Q: The target is the beta-lactamase hydrolase-like protein phosphatase-like domain-containing protein from Oceanospirillaceae, possibly just one domain of it: MSNVVQLDDSYFVAPQLVEADLVSLKSQGFERIINNRPEAESADQPAGESIRAAAEVLGMEYVSNAIDLSKLSQEQVDFQRTALLENKKTLAFCRTGTRSSVLWVLLENGKGGESSDLIAYVSGKGFDLSRCAVAMAPLLKV

The starting design is a 78-residue minibinder: QKLSPEEEEAFEEYREAYEELLAAMFKRLGRNYPRGSPEYREALRRLKEMNRVMKRIEDPEEFRRALRAAREGFRASQ

This is the structural model for those sequences.
């Protein structure tokens, strides 16, 4: 079972999932899986389609919003925001959970949260965003 | 429709055992077939149908019998 970290009441992050992980997530009340990982980042990476198909079997919503930090854009932040409009218990994953945490910070910042406070918060949850700062800076509301 | 507390507890135990079986089925699927293959897709279709059937069962003894059958079928298809 992948390490699941809660960022708010409805938004949780995790490292790369495999199909079997979704069984436990469904039993924990998760209703949406968001895949923030680009395809084929590593040779042993499950295809996103396999995760989507498992979600379909289990009756969970599946969303793909692949994030490459070197190309992170407002469009991808807006897409994540739109995917979260309906209030559902959500697990967002990538390789380590870090990119899914970056998106959470950008979303909360867009709602008025102070970026330095949000970054410190996710750091306390185990996600060091210092290497993400260059990608995040043009998207942060000042 | 009305279950005793003991029947409700047993039903929860059967549901937990079913979840463990379902997770095991996903693990074997990922191990045994290339993802995207016709065999993989067929196995997913069967899991979806089984899960749909199992979720509709409201009688604990009927659920237990179905779980037992699914477990035996899983072991036999090894």

How does it sit on the target?

A: All structures and binding outcomes here are computed, not measured. Binder helices 1 and 2 lie against a mostly helical patch. From helix 1, Glu19, Leu22 and Ala23 meet target Val23, while binder Phe26 rests on target Glu19, Ala20, Val23, Ala54 and Val57. Binder Arg35 and Tyr40 make polar contacts with target Glu19, and binder Lys48 pairs with target Glu56. This design is the first template, meaning the best so far, against which each step is compared.

Q: Binder Ala23 rests on target Val23, and binder Asn51, in helix 2, grazes target Val57 and Leu58. Is complex formation favoured or disfavoured by p.Ala23Ile+p.Asn51Ile?

A: Disfavoured, the prediction says, so the template stays. No reliable pose emerges to explain it, and neither substitution can be blamed alone.

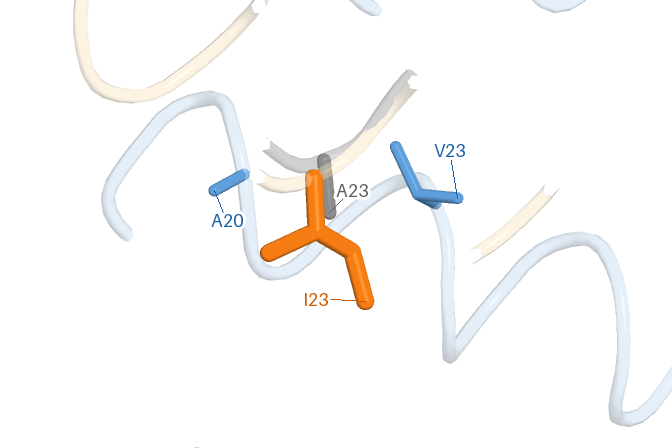
Binder p.Ala23Ile is laid onto the template's pose by target Ala20 and Val23, with the old side chain gray, the new one orange and target residues blue. Throughout, dashed lines are the polar contacts of just the one model drawn; the text counts only contacts that most of the models share.

Q: Binder Lys27, in helix 1, touches target Ala20, and binder Leu44, in helix 2, touches target Ala53. Does p.Lys27Asn+p.Leu44Met reduce affinity?

A: No, predicted affinity increases, and both substitutions enter the template. Asn27 only brushes target Ala20, while Met44 reaches target Val57 as well as Ala53. Binder Tyr40 takes over from Arg35 in hydrogen bonding to target Ser50, and Arg35 gains target Pro46. Flexible methionine may fit this nonpolar surface better, though its share of the gain is not isolated.

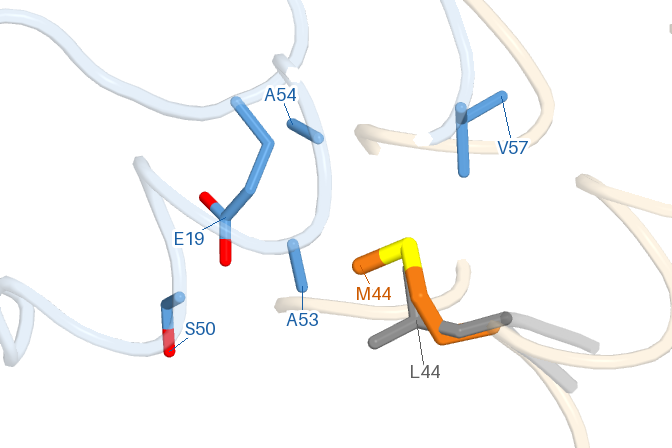
Binder p.Leu44Met is shown with target Glu19, Ser50, Ala53, Ala54 and Val57.

Q: Binder Gly30, in helix 1, has no lasting contact with the target. Say whether p.Gly30Pro raises binding.

A: It doesn't; it lowers predicted binding sharply and is not kept. The variant cannot be placed with confidence. Proline restricts the backbone far more than glycine, but the contacts don't explain this result.

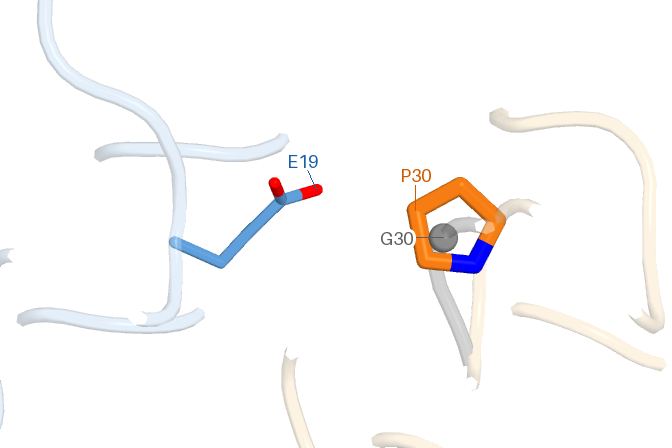
Binder p.Gly30Pro is laid onto the template's pose near target Glu19.

Q: Binder Tyr40, in helix 2, hydrogen bonds to target Glu19 and Ser50. Does the p.Tyr40Phe variant bind more tightly or more loosely than the template?

A: Much more loosely in the model, with no dependable pose, so tyrosine stays. Phenylalanine keeps the ring but lacks the hydroxyl, which suggests that those hydrogen bonds help fix the binder in place.

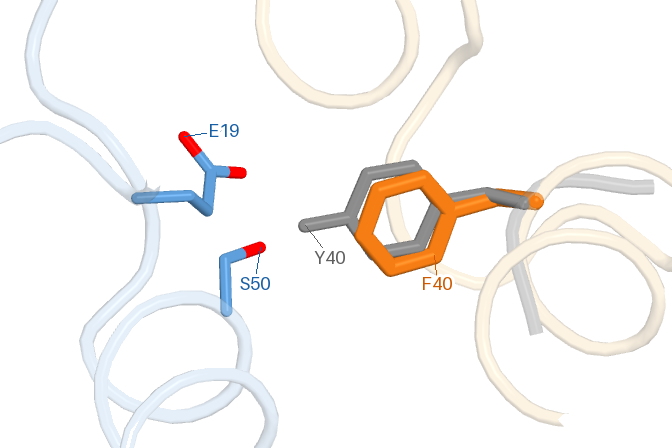
Binder p.Tyr40Phe is laid onto the template's pose beside target Glu19 and Ser50.

Q: Binder Lys48, in helix 2, lies against target Glu56 and Val57 and forms a salt bridge with the glutamate. Is complex formation favoured or disfavoured by p.Lys48Asn?

A: Strongly disfavoured in the prediction, so lysine stays. The placement becomes uncertain. Short, neutral asparagine probably supplies neither the charge that suits Glu56 nor the hydrocarbon stretch that covers Val57.

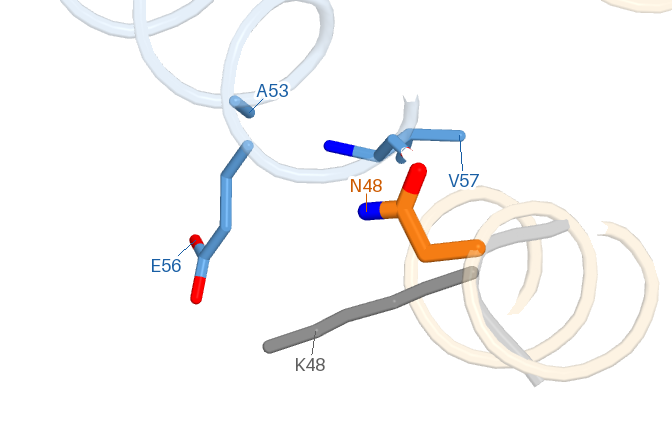
Binder p.Lys48Asn is laid onto the template's pose with target Ala53, Glu56 and Val57.

Q: In the current template, binder Asn51 hydrogen bonds to the backbone of target Val57. Does p.Asn51Met reduce affinity?

A: Yes, predicted affinity falls steeply, and the template is unchanged. No trustworthy pose remains. Methionine has no side-chain amide, so losing that bond is a likely cause.

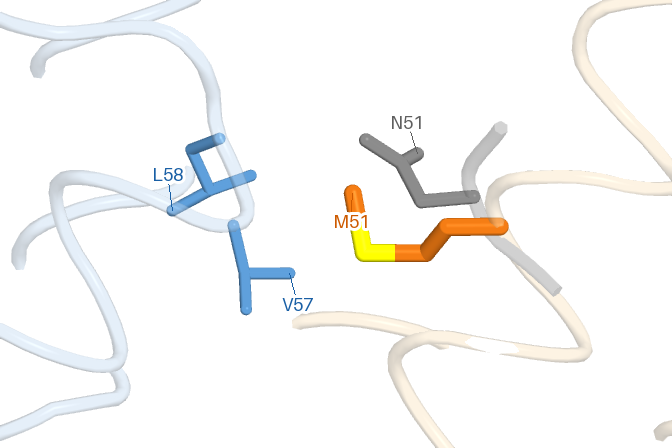
Binder p.Asn51Met is shown with target Val57 and Leu58.

Q: The binder's own Glu19, in helix 1, leans on target Val23. Say whether p.Glu19Ile raises binding.

A: It doesn't; computed binding is about flat, and glutamate stays. Isoleucine touches target Ser27 instead, perhaps trading one modest contact for another. The charge seems dispensable here.

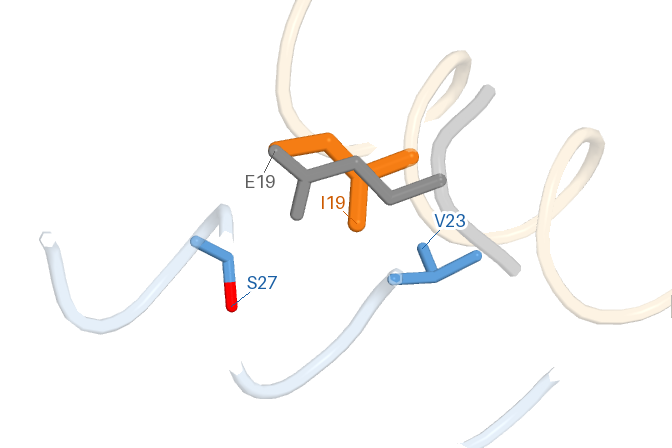
Binder p.Glu19Ile is shown with target Val23 and Ser27.

Q: Back at binder Asn51, bonded to the backbone of target Val57, does p.Asn51Phe make binding tighter or looser?

A: Far looser, by prediction, with no settled pose, and it is dropped. Like methionine and isoleucine, phenylalanine cannot replace the hydrogen bond. A compact polar group seems to suit this spot, despite the nonpolar target side chains nearby.

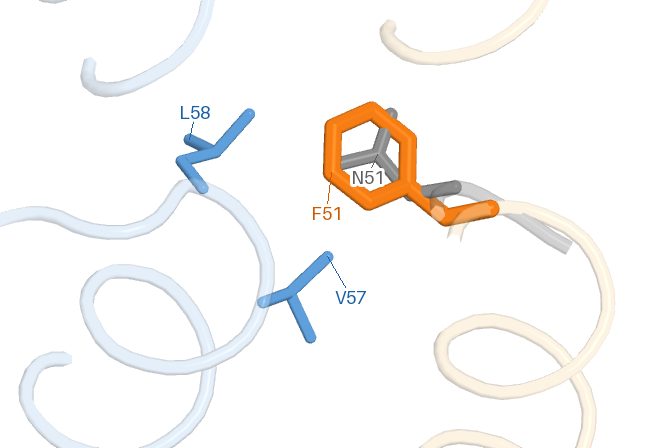
Binder p.Asn51Phe is laid onto the template's pose by target Val57 and Leu58.

Q: Binder Ala23 now only skims target Ala20 and Val23. Is complex formation favoured or disfavoured by p.Ala23Gly?

A: Disfavoured in the model, so alanine stays. Glycine skims the same residues, leaving the contacts with little to explain. Removing the methyl group may make helix 1 less stable, since glycine frees the backbone to adopt other shapes.

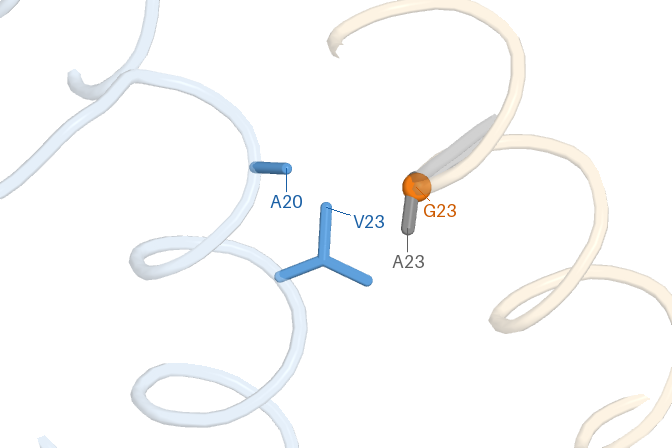
Binder p.Ala23Gly is shown with target Ala20 and Val23.

Q: Binder Glu12, in helix 1, makes no consistent target contact. Does p.Glu12Arg reduce affinity?

A: No, affinity is predicted to increase, and Arg12 joins the template. It has no consistent contact either, though binder Glu19 gains a hydrogen bond to target Ser27. The charge reversal might act through longer-range electrostatics or through the helix itself, but no direct contact accounts for it.

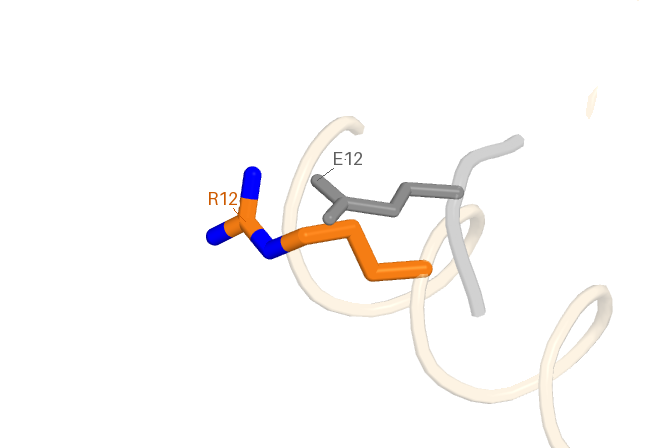
Binder p.Glu12Arg is shown with no target residue close enough to draw.

Q: Binder Met44 touches target Ala53 and Val57, while binder Lys48 touches Val57 and pairs with target Glu56. Say whether p.Met44Trp+p.Lys48Phe raises binding.

A: It doesn't; modelled binding drops greatly, and neither is kept. There is no reliable pose. The salt bridge is necessarily lost, as with asparagine at 48, and the aromatic rings may crowd the target's helix, but these effects can't be separated.

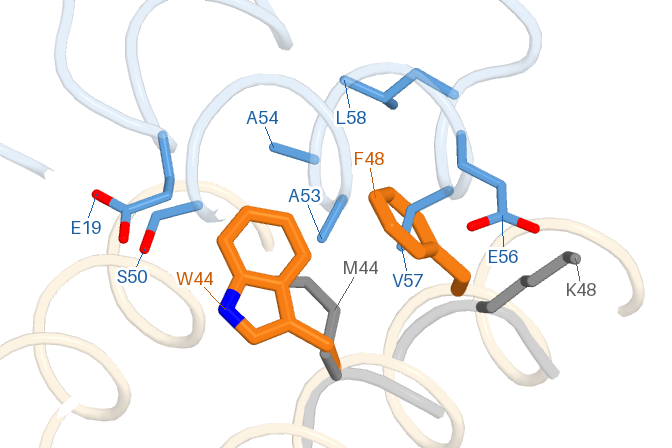
Binder p.Met44Trp+p.Lys48Phe is laid onto the template's pose among target residues including Ala53, Glu56 and Val57.

Q: Binder Lys55, in helix 2, has no stable contact, although in the starting design it lies near target Lys26. Does the p.Lys55Glu variant bind more tightly or more loosely?

A: More tightly, as predicted, and it becomes the template. Glu55 lightly touches target Lys26 and Leu58. Binder Met44 trades target Val57 for Glu19 and Ala54, binder Leu47 picks up Val57, and binder Glu19 loses its bond to target Ser27. Replacing a like charge with an opposite one near Lys26 plausibly helps, even without a salt bridge.

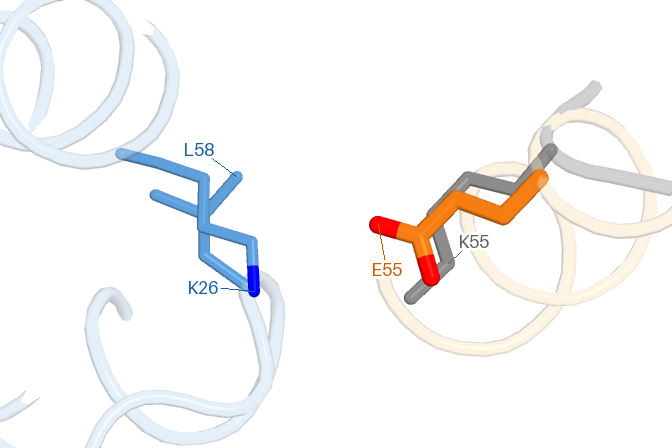
Binder p.Lys55Glu is shown with target Lys26 and Leu58.

Q: Binder Phe26 contacts target Glu19, Ala20, Val23, Ala54 and Val57, and binder Met44 contacts target Glu19, Ala53 and Ala54. Is complex formation favoured or disfavoured by p.Phe26Gly+p.Met44Trp?

A: Heavily disfavoured in the prediction, so the template stands. The binder finds no convincing position. Glycine would leave a hollow in the middle of the interface and tryptophan may be too bulky, so either or both could be responsible.

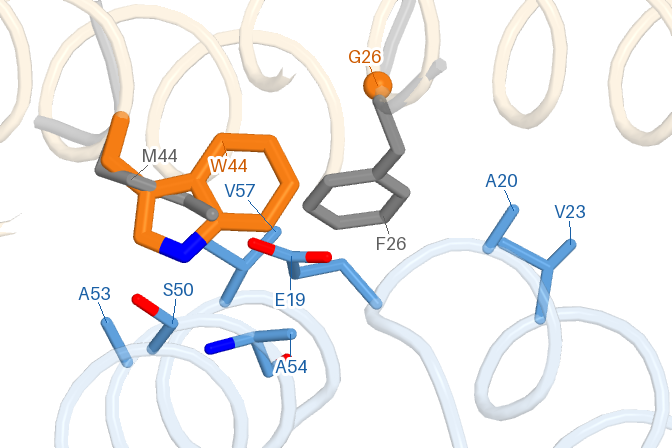
Binder p.Phe26Gly+p.Met44Trp is laid onto the template's pose among target residues including Glu19, Val23, Ala54 and Val57.

Q: With binder Phe26 spanning that same patch, does p.Phe26Ile alone reduce affinity?

A: Yes, computed affinity decreases greatly, and phenylalanine stays. Isoleucine keeps target Glu19, Ala54 and Val57 but misses Ala20 and Val23. The pose shifts, and binder Arg35 loses its salt bridge to target Glu19 and its contact with Pro46. Being nonpolar is apparently not enough, and the ring's reach across both target helices seems to matter.

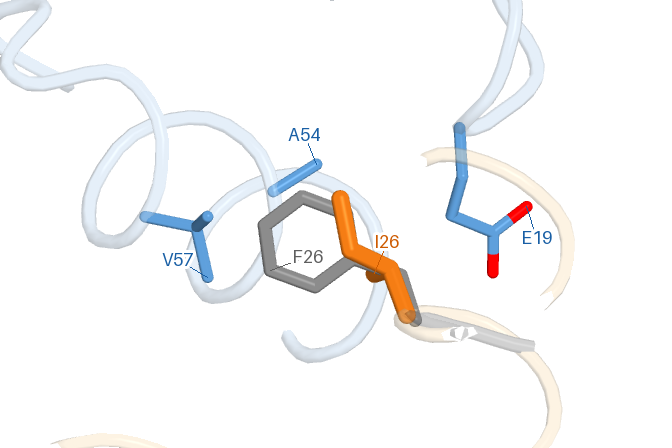
Binder p.Phe26Ile is shown with target Glu19, Ala54 and Val57, the old binder laid onto the new pose.

Q: Binder Gly30 still has no lasting target contact. Say whether p.Gly30Pro raises binding in the present template.

A: It does, in the prediction, and Pro30 is carried forward. It just grazes target Glu19, which hardly explains the gain. The same substitution fares far worse in the template lacking Arg12 and Glu55, so its effect may depend on the surrounding sequence, or the prediction may be unsteady here.

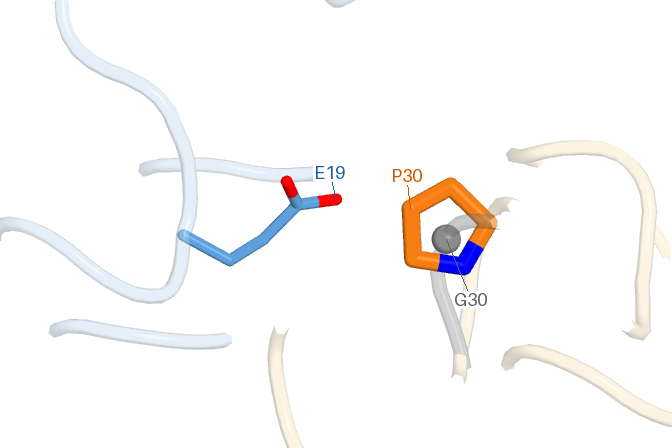
Binder p.Gly30Pro is shown near target Glu19.

Q: Binder Glu19 rests against target Val23. Does p.Glu19Pro make binding tighter or looser?

A: Much looser, as modelled, with no dependable pose, so it is not kept. Since isoleucine is tolerated, lost charge is an unlikely cause. Proline lacks a backbone amide hydrogen and probably disrupts this stretch of helix 1 where it meets the target.

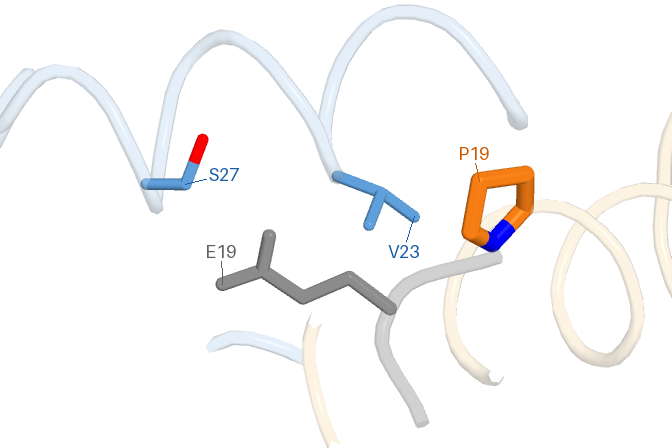
Binder p.Glu19Pro is laid onto the template's pose by target Val23 and Ser27.

Q: Binder Leu22 touches target Val23. Binder Arg35, in the loop between the helices, forms a salt bridge with target Glu19 and lies on Pro46 and Ser50. Is complex formation favoured or disfavoured by p.Leu22Phe+p.Arg35Pro?

A: Strongly disfavoured, by prediction, and both are dropped. The binder sits elsewhere, with Phe22 on target Ala133, Val134 and Ala137, and Pro35 on target Glu114. Losing the salt bridge or crowding target Val23 could each dislodge it from the original site.

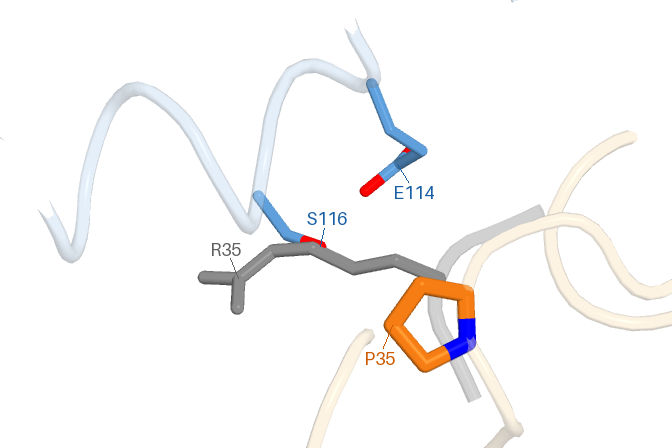
Binder p.Arg35Pro is shown with target Glu114 and Ser116, the old binder laid onto the new pose.

Q: Binder Ala23 sits against target Val23 in this template. Does p.Ala23Val reduce affinity?

A: No, predicted affinity seems steady, and alanine stays. The new valine meets the same target residue, so there appears to be room for a little more bulk but no reward for it.

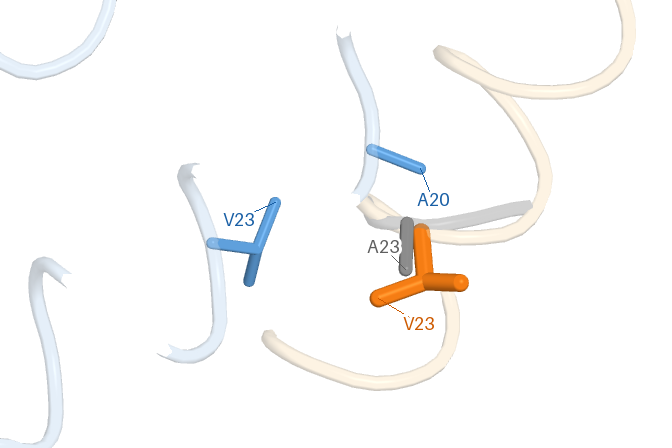
Binder p.Ala23Val is shown with target Ala20 and Val23.

Q: Binder Ala23 touches target Val23, and binder Phe26 stretches from target Glu19, Ala20 and Val23 to Ala54 and Val57. Say whether p.Ala23Phe+p.Phe26Ile raises binding.

A: It doesn't; expected binding is far lower, and the template stays. Phe23 takes over target Glu19, Ala20, Val23 and Ala54, while Ile26 sits on target Ala53 and Val57. The pose shifts, binder Leu22 moves from target Val23 to Val57, and binder Arg35 loses its salt bridge. A ring placed a helical turn earlier apparently cannot make up for isoleucine at 26.

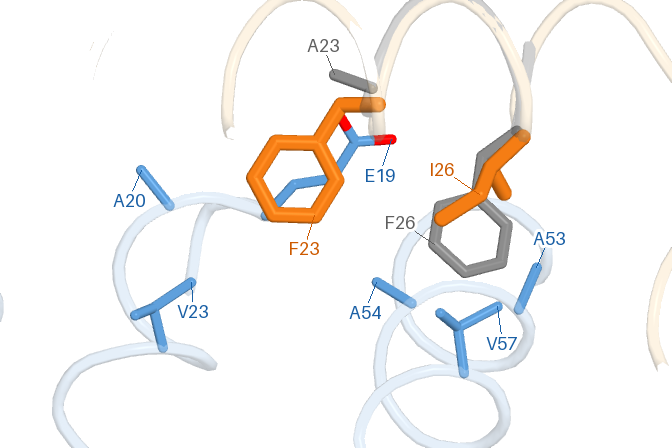
Binder p.Ala23Phe+p.Phe26Ile is shown with target residues including Glu19, Val23, Ala53 and Val57, the old binder laid onto the new pose.

Q: Which design ranks best overall?

A: The one carrying p.Glu12Arg+p.Lys27Asn+p.Gly30Pro+p.Leu44Met+p.Lys55Glu. It is predicted to bind far better than the start, with a confidently modelled interface. Its sequence is: QKLSPEEEEAFREYREAYEELLAAMFNRLPRNYPRGSPEYREAMRRLKEMNRVMERIEDPEEFRRALRAAREGFRASQ

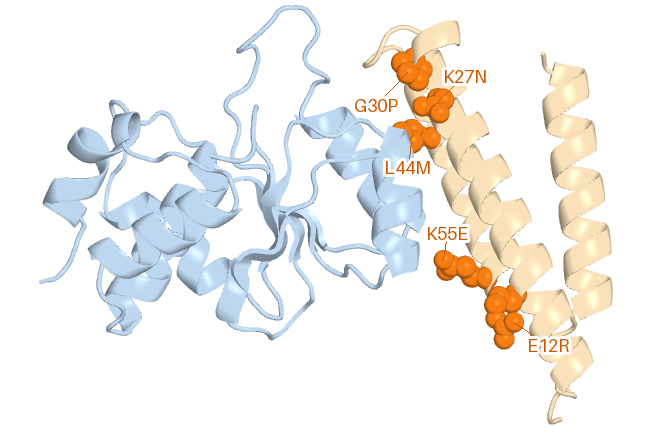
The whole final complex is shown with the target pale blue, the binder pale orange and side chains that differ from the start as orange spheres.

Q: What does this target want from a binder?

A: The predictions favour a nonpolar centre ringed by specific polar contacts. Binder Phe26 supplies the central ring, spanning target Ala20, Val23, Ala54 and Val57. Binder Leu22 and a small side chain at 23, alanine or valine, cover target Val23, while binder Met44 and Leu47 cover target Ala53, Ala54 and Val57.

Around that centre, they favour binder Arg35 and the Tyr40 hydroxyl facing target Glu19 and Ser50, a long positive side chain at binder 48 for target Glu56, and the amide of binder Asn51 for the backbone of target Val57. Glutamate is preferred to lysine at binder 55, near target Lys26. Binder Arg12 and Pro30 help for less clear reasons, the proline only in the later template.

The predictions argue against shrinking or relocating the central ring, removing the polar groups that make bonds at binder 40 and 51 or the charge at 48, and placing glycine at 23 or proline at 19. Larger aromatic residues at binder 22, 23 and 44 also fare poorly, though only in pairs that leave their own effects uncertain.